An exposed β-strand poses a twofold problem for a binding partner. Its backbone offers hydrogen bonds that demand a particular geometry but say little about identity, while its side chains, which do identify it, mix hydrocarbon with charge. The site considered here, on the lipopolysaccharide export system protein LptC from Gammaproteobacteria, is such a strand together with nearby loops, and its partner is a 65-residue minibinder. All structures and binding effects below are computed predictions, not measurements.

The target sequence is: MRKLFTLLIIILTGTAAYLWFEPADNNNALQTDQELLPDYVAQNVTRRIFNSDGYLVDSISAKRLEHFELLGFTQFEKPVYTLYNEQHQPIWQGSSQYAVWFPQDKIILEQQVKIDSLQHDELIEHIETESLEMLFPDNRLQNNQPVLISGKGFYIKGSGIKADLTTKTFQLVQHEQTVYDNED

The starting design is: MLDDLPEPVRELAREQLEAARRGEPPPPPVPVEDDEDYGYLVQPIRPDPDRPDAFEVSVIRYERR

Structure prediction before any mutation:
């Protein structure tokens, strides 16, 4: 009765859990999973996506790109991703050691994640963490890792971020420290 | 913008978007290696499965060896 949709949800959930479940055999699965080879690989790559009006809506550059059509995602090494608003202006740029891109859904940045504002009037200028998920439909950032948020004359440390880039708001799940540097 | 692409790449991307608007099936990715330093891979994509008439074009530039 619930089998078709339940099976699909289990498969998708299992894929995400598989990526985060780190028993010893995860390392072996990465080495022995040869039937899941990438469909294509590129070096020193830039991927740009243009809408039907010719505007750039997504941009990512990377040292290395691997695409997995069966699994529905693309992996990047040393990515630089640029987020655009509805006025086609670049608003945020993210970088990391690795990324996984799920079209129409999200991009996950991993290891040495840095998010920088490209707009000069933003209070928050930099976000640094070890893993960060950017949800495309909602223009949101989230994670469950230690986070450093900084701007002109301040920084905030905590764990777990939820940010809405459209409303320019953020929330720390666990706040640890705020330091304000008065400059006169 | 699309206009910043090399002419052969730009024309192919424009043609793929127009074909997608006409309801033509998306072609497989089309390579363009008209540049000595770079190759391009051009492919139409559907960003939203609930909007079957909404298409974008993916342009991958890669370094040639």
């Amino acid at each position: 009765m619930r089998k078709l949709f339940t099976l699909l949800i289990i498969i998708l959930t299992g894929t995400a859990a598989y990526l985060w479940f780190e028993p010893a055999d995860n390392n072996n699965a990465l080495q022995t999973d040869q039937e899941l080879l990438p469909d294509y690989v590129a070096q020193n790559v830039t991927r740009r996506i243009f809408n039907s009006d010719g505007y750039l809506v997504d941009s990512i550059s990377a040292k290395r790109l691997e695409h997995f059509e069966l699994l529905g995602f693309t992996q990047f090494e040393k990515p630089v991703y640029t987020l655009y608003n509805e006025q086609h202006q670049p608003i945020w740029q993210g970088s990391s050691q690795y990324a996984v891109w799920f079209p129409q859904d999200k991009i996950i940045l991993e290891q040495q994640v840095k998010i920088d504002s490209l707009q000069h009037d933003e209070l928050i200028e930099h976000i640094e963490t070890e893993s960060l998920e950017m949800l495309f439909p909602d223009n949101r950032l989230q994670n469950n890792q230690p986070v450093l948020i900084s701007g002109k004359g301040f920084y905030i440390k905590g764990s777990g971020i939820k940010a809405d880039l459209t409303t320019k708001t953020f929330q720390l799940v666990q706040h640890e420290q705020t330091v304000y540097d008065n400059e006169d | 913008m699309l206009d910043d692409l090399p002419e052969p790449v730009r024309e192919l991307a424009r043609e793929q978007l127009e074909a997608a608007r006409r309801g033509e099936p998306p072609p497989p990715p089309v390579p363009v290696e008209d540049d000595e330093d770079y190759g391009y891979l051009v492919q139409p994509i559907r960003p939203d499965p609930d909007r079957p008439d909404a298409f974008e074009v993916s342009v991958i530039r890669y370094e040639r060896r």

In the starting model, the binder's third strand pairs with the target, the backbones of Val57, Val59 and Arg61 hydrogen-bonding to target Phe50, Arg48 and Thr46, respectively. Each mutant is made from the working design, meaning the best design so far. Residues belong to the binder unless identified as the target's.

Applied to the starting design, Val57→Phe and Ser58→Tyr are predicted to disfavor binding strongly. Val57 rests against target Phe50, and Ser58 hydrogen-bonds to target Arg47. The mutant cannot be placed on the target with confidence, so its contacts are unknown. Aromatic rings may be too bulky for these closely paired strands, though neither substitution can be blamed individually. Both are discarded.

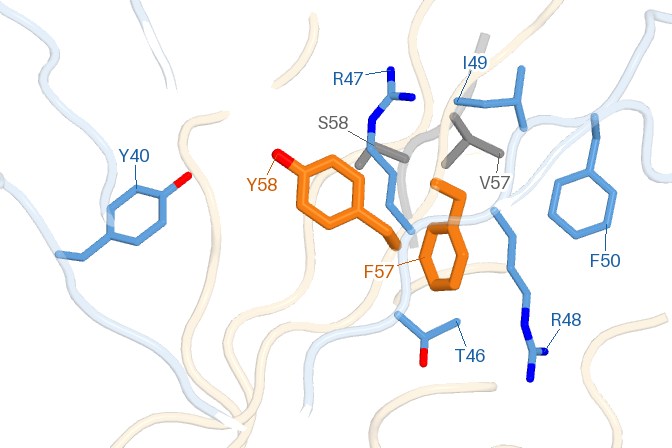
Val57→Phe and Ser58→Tyr near target Arg47, Ile49 and Phe50, with old side chains in gray, new ones in orange and target residues in blue. Throughout, dashed lines are the polar contacts of just the one model drawn; a bond that most other predictions lack is treated as absent in the text.

The takeaway for Phe55→Val is that predicted binding improves. This loop residue, just ahead of the third strand, only grazes target Asn51 and Ser52 with either side chain, so the contacts do not explain the gain. A smaller, β-branched residue may better suit the entry into the strand. Val55 joins the working design.

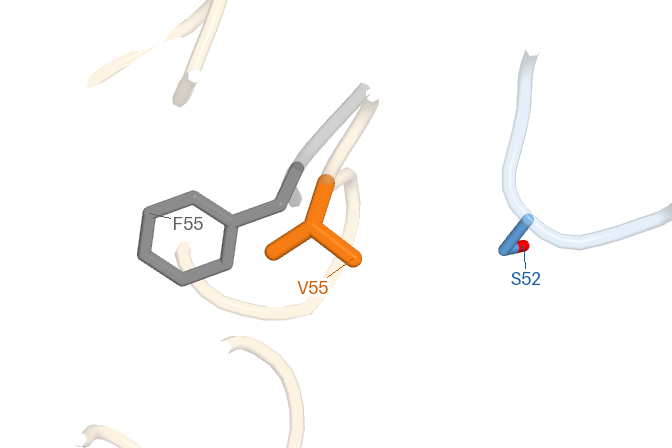
Phe55→Val beside target Ser52, with the old binder laid onto the new pose.

The complex with the Leu2→Met mutant is computed to be about as tight as that with the working design. In the N-terminal loop, either residue lies against target Phe50 and Gly54 and shares a backbone hydrogen bond with that glycine. These similarly sized hydrophobic side chains appear interchangeable, and Leu2 stays.

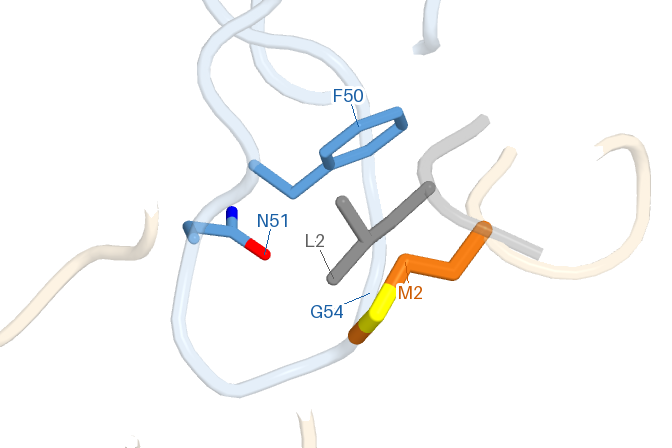
Leu2→Met with target Phe50, Asn51 and Gly54.

If the binder acquires Glu56→Met, the complex is expected to be about as stable as before. Glu56, in the third strand, lies against target Ile49, Phe50 and Asn51. Methionine keeps these neighbors and also reaches target Val57 as the pose shifts. Removing the charge and extending the contact bring no clear benefit in this mutant, so Glu56 remains.

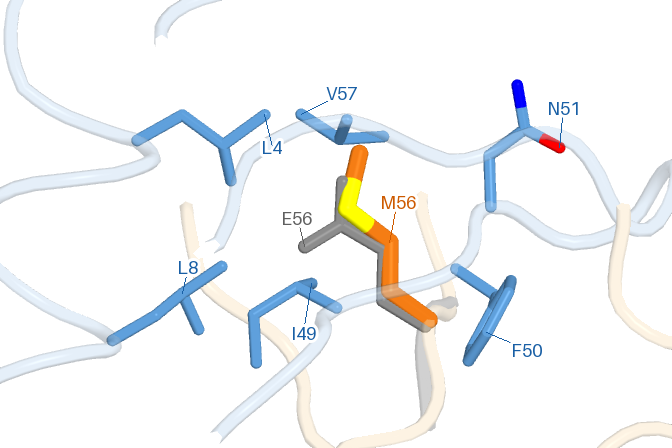
Glu56→Met near target Ile49, Phe50, Asn51 and Val57, with the old binder superimposed on the new pose.

The Ile45→Ala mutant seems, in the model, to bind less strongly than the working design. Ile45 reaches from the second strand to target Ile49, whereas alanine makes no lasting contact. The binder shifts, gaining a backbone hydrogen bond between Val55 and target Ser52 but losing the contact of Glu56 with target Phe50. A methyl group is probably too short to cover the target's isoleucine, and Ile45 is retained.

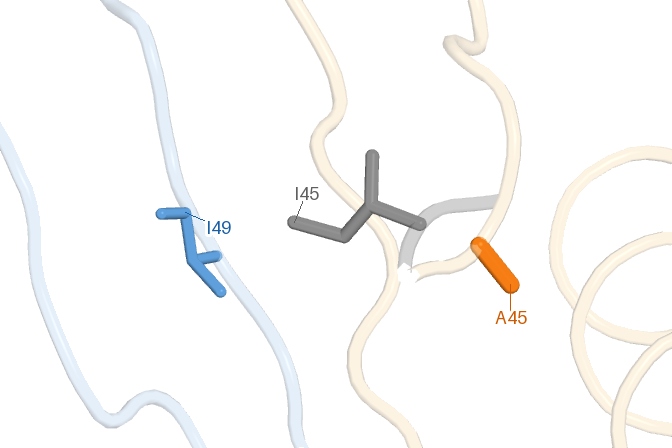
Ile45→Ala opposite target Ile49.

Applied to the working design, Leu17→Ser and Glu63→Tyr strongly disfavor predicted binding. Leu17, in the first helix, leans on target Ser52. Glu63, at the far end of the third strand, pairs its backbone with target Gln43 and hydrogen-bonds to target Asn44. No reliable pose emerges for the mutant, so the damage could arise at either end of the interface. Neither substitution is kept.

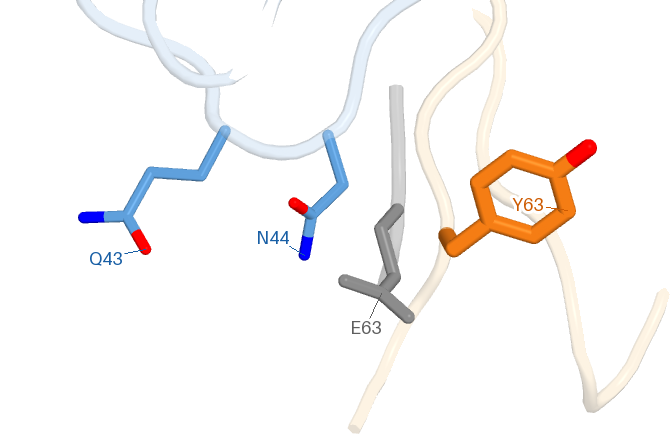
Glu63→Tyr with target Gln43 and Asn44.

For Leu17→Lys with Glu33→Ile, the upshot is that computed binding deteriorates sharply. Lysine replaces leucine's packing against target Ser52 with a hydrogen bond to that residue's backbone. Meanwhile Arg21 loses its own bond to the same backbone, and Val57 no longer packs against target Phe50. Position 33, in the first strand, has no persistent contact in either form. Suspicion therefore falls on the lysine, although an effect of Ile33 on the fold cannot be excluded. The pair is dropped.

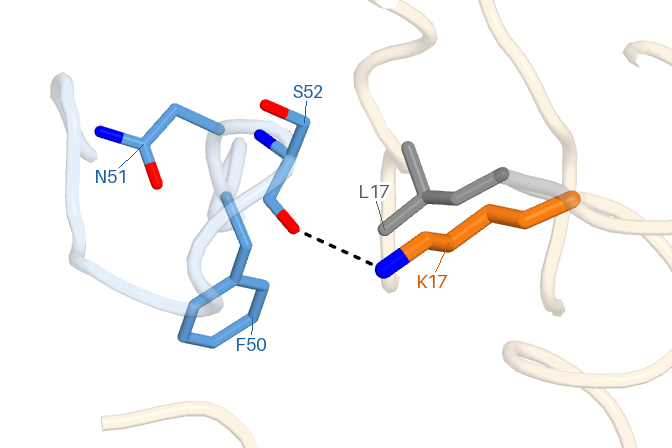
Leu17→Lys beside target Phe50, Asn51 and Ser52.

The complex carrying Leu2→Val, Glu33→Asp and Ile60→Thr is predicted to be less tight than that of the working design. Val2 preserves the contacts of leucine, Asp33 has no steady partner, and Thr60 lies against target Arg47 as isoleucine does. The pose nevertheless moves, and Met1 loses contact with target Gly54. Reduced hydrophobic surface at position 2 or 60 is a plausible cause, but the effects cannot be separated. The working design is unchanged.

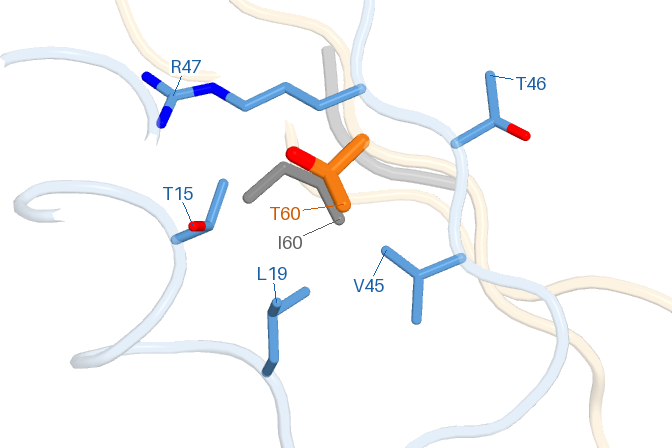
Ile60→Thr near target Val45, Thr46 and Arg47, with the old binder laid onto the new pose.

Should the binder acquire Leu2→Phe and Tyr62→Arg, the modelled complex will be far less stable. Leu2 sits against target Phe50 and Gly54, while Tyr62, in the third strand, only brushes target Gln43, Asn44 and Val45. The mutant has no trustworthy pose to inspect. Crowding by the new ring is conceivable, as is repulsion between arginine and an already basic target strand. Both substitutions are set aside.

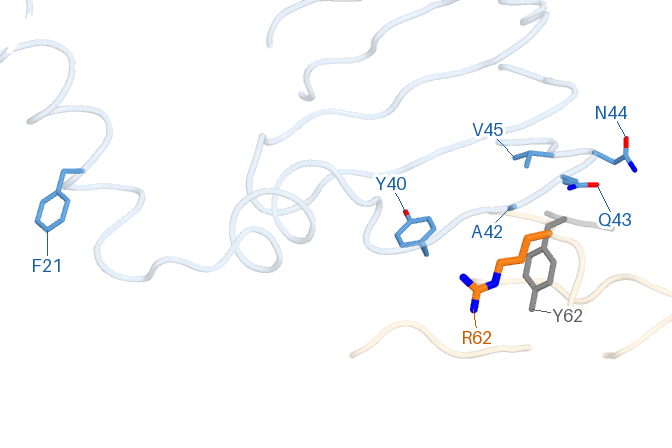
Tyr62→Arg near target Ala42, Gln43, Asn44 and Val45.

The mutant with Met1→Ser, Leu2→Met and Pro47→Arg appears, by prediction, to bind more strongly than the working design. Pro47, in a loop, has no stable partner, but arginine lies against target Ile49 and forms a salt bridge with target Asp58. Ser1 gives up methionine's packing with target Gly54 and Tyr55, while Met2 still covers target Phe50 and Gly54. Elsewhere, Leu17 meets target Asn51, Arg21 forms a salt bridge with target Asp53, and Val55 pairs its backbone with target Ser52. Since Leu2→Met alone is neutral, the new arginine is an attractive explanation, though Ser1 may contribute. All three are carried forward.

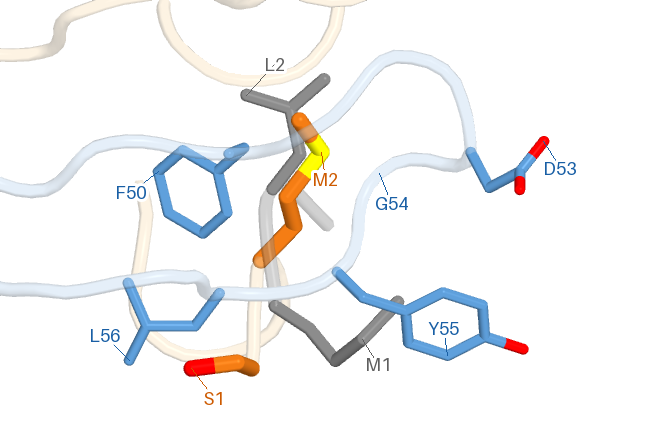
Met1→Ser and Leu2→Met with target Phe50, Gly54, Tyr55 and Leu56.

Introduced into this working design, Glu56→Ser is computed to disfavor binding. Glutamate packs against target Ile49 and Phe50, which serine scarcely reaches. The pose shifts and new contacts form with target Tyr40, Phe136 and Pro137, but the helix loses those with target Asn51 and Asp53. Glutamate's methylene groups probably supply useful packing despite its charged tip, and Glu56 stays.

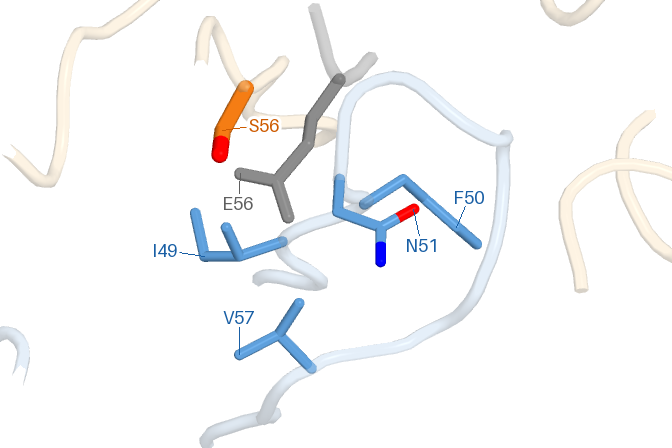
Glu56→Ser with target Ile49, Phe50, Asn51 and Val57.

The takeaway for Arg61→Tyr is that predicted binding holds steady. Both residues make the same backbone hydrogen bond with target Thr46. An interaction made by the main chain can survive a very different side chain, which probably explains the tolerance. The working design keeps Arg61.

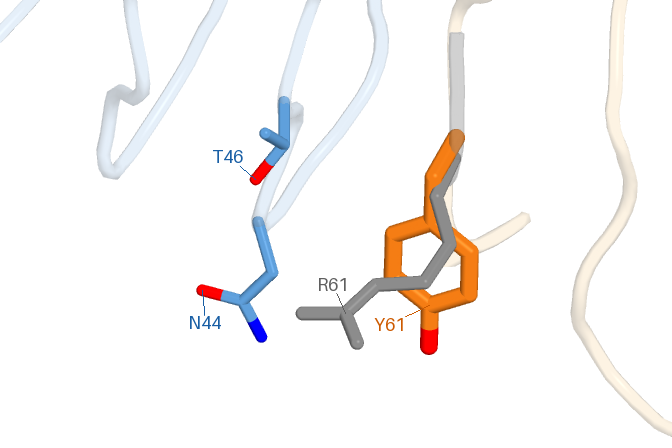
Arg61→Tyr beside target Asn44 and Thr46.

The complex with the Ser58→Ile, Val59→Gly mutant is modelled as far less tight than that of the working design. Ile58 touches target Arg47 but cannot make serine's hydrogen bond. Gly59 loses valine's contact with target Phe50, and its backbone pairs with target Thr46 instead of target Arg48. Val55 likewise moves from target Ser52 to target Phe50, and binder Arg47 loses its salt bridge. The strand has apparently slipped by two residues, suggesting that one or both original side chains help set its register. Neither substitution is adopted.

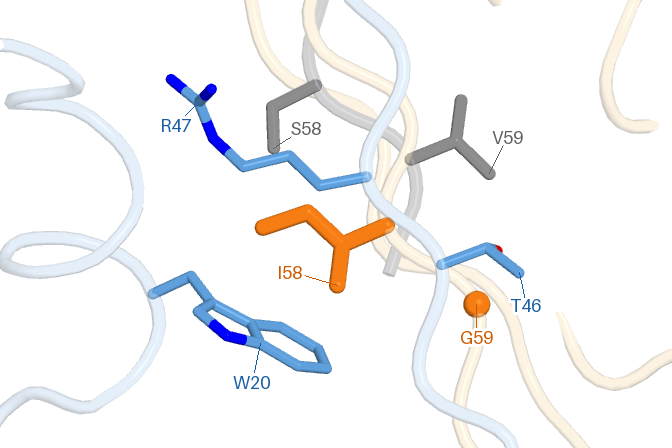
Ser58→Ile and Val59→Gly near target Thr46 and Arg47, with the old binder superimposed on the new pose.

Assuming the binder acquires Met2→Thr, Glu56→Arg and Arg61→Glu, the complex is expected to be much less stable. Thr2 keeps contact with target Phe50 but not target Gly54. Arg56 extends its packing to target Asn51 and Val57, and Glu61 gains a salt bridge with target Arg48. However, Arg21 lets go of target Ser52 and Asp53, and Val55 loses its backbone bond to that serine. Loosening around this target loop may outweigh the added contacts. All three are discarded.

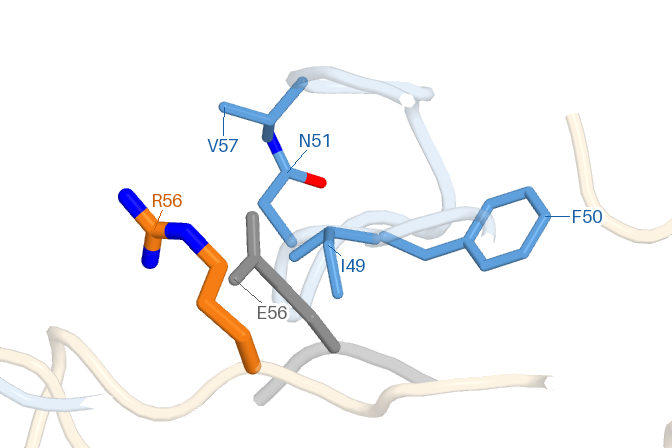
Glu56→Arg with target Ile49, Phe50, Asn51 and Val57.

The Val59→Leu mutant seems, in the calculation, to bind far less strongly than the working design. The backbone bond to target Arg48 survives, but the pose shifts, positions 57 and 59 both lose their packing against target Phe50, and Leu17 parts from target Asn51. Leucine is only slightly larger than valine but branches farther from the backbone, so shape seems to matter here more than hydrophobicity. Val59 is retained.

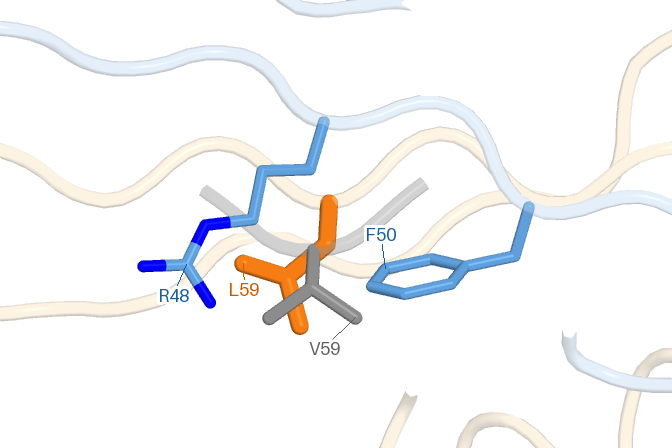
Val59→Leu with target Arg48 and Phe50.

Applied together, Glu56→Phe and Arg61→Glu are predicted to be roughly neutral for binding. Phe56 adds target Asn51 and Val57 to glutamate's contacts, and Glu61 again bridges to target Arg48, while Arg21 loses its salt bridge with target Asp53. Because Glu61 is tolerated here, its earlier poor showing more likely reflects the accompanying Thr2 or Arg56, unless Phe56 is masking a cost. The working design stays as it is.

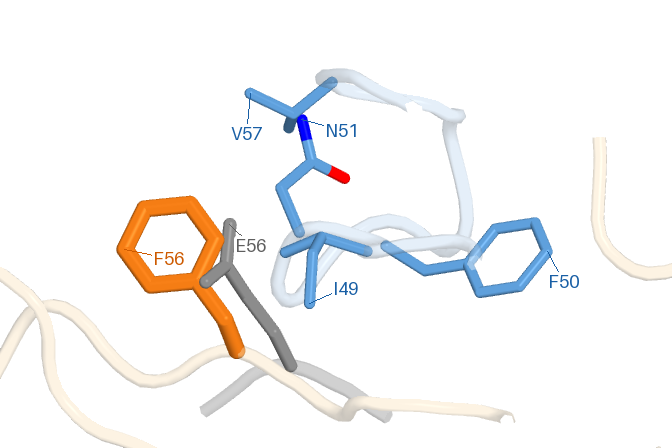
Glu56→Phe with target Ile49, Phe50, Asn51 and Val57.

For Pro26→Leu with Glu56→Leu, the upshot is that computed binding improves. Leu26, in a loop, just reaches target Gln104, where proline has no steady contact. Leu56 lies against target Ile49 and Asn51 rather than target Ile49 and Phe50. Ile45 now also meets target Pro103 and Gln104, and the backbone of Arg46 hydrogen-bonds to that glutamine, although the helix gives up some interactions with target Asn51, Ser52 and Asp53. Methionine and phenylalanine at position 56 bring no evident gain, so hydrophobicity alone is an unlikely explanation. Leucine's shape, a loop freed of proline, or both may be responsible. Both substitutions are kept.

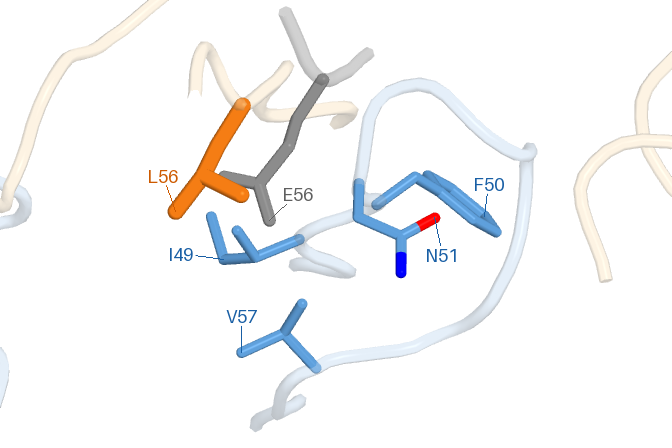
Glu56→Leu with target Ile49, Phe50, Asn51 and Val57.

The complex with the Met2→Leu mutant is predicted to be about as tight as that of the working design. Packing against target Phe50 and Gly54 persists, as does the backbone bond to the glycine. Arg61 comes close to the like charge of target Arg48 without evident net cost. Leucine and methionine again look equivalent, and Met2 remains.

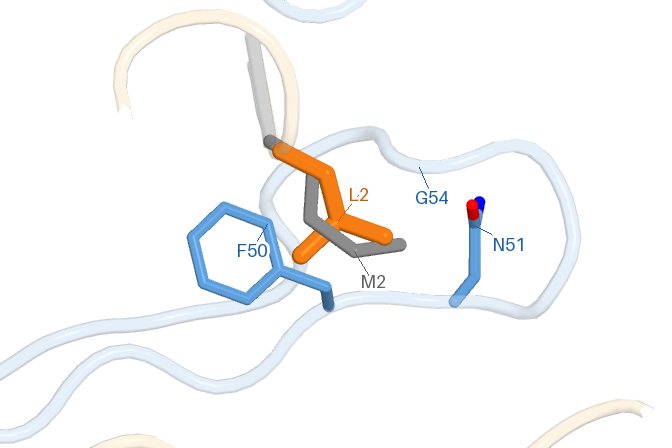
Met2→Leu with target Phe50, Asn51 and Gly54.

The best design overall thus carries Met1→Ser, Leu2→Met, Pro26→Leu, Pro47→Arg, Phe55→Val and Glu56→Leu. It is predicted to bind far better than the starting design, and its interface is modelled with confidence.

Its sequence is: SMDDLPEPVRELAREQLEAARRGEPLPPPVPVEDDEDYGYLVQPIRRDPDRPDAVLVSVIRYERR

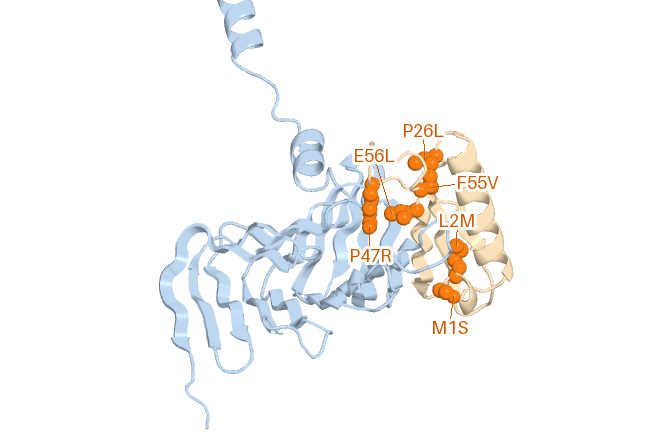
The whole final complex, with the target in pale blue, the binder in pale orange and side chains that differ from the start as orange spheres.

For this target, the predictions favor a strand held in register, with binder positions 57, 59, 61 and 63 pairing with target Phe50, Arg48, Thr46 and Gln43. Around the ring of target Phe50 they favor closely fitted hydrophobic groups: valine at 57 and especially 59, leucine or methionine at 2, and the untested Leu5 alongside. Target Ile49 is best covered by isoleucine at 45 and a side chain longer than serine at 56, leucine in the best design. At the margins, the favored design has valine at 55, leucine at 17, and polar partners in Ser58 for target Arg47, Glu63 for target Asn44, and binder Arg47 for target Asp58. Of these, only Val55 is tested in isolation. Position 61 accepts varied side chains.

The predictions argue against shortening positions 45 or 56 and against reshaping position 59. Less directly, they disfavor added bulk at 57 and 58 and polar residues at 17. An extra contact or salt bridge is not enough by itself, and the favored designs keep both the strand pairing and the packing around target Ile49 and Phe50.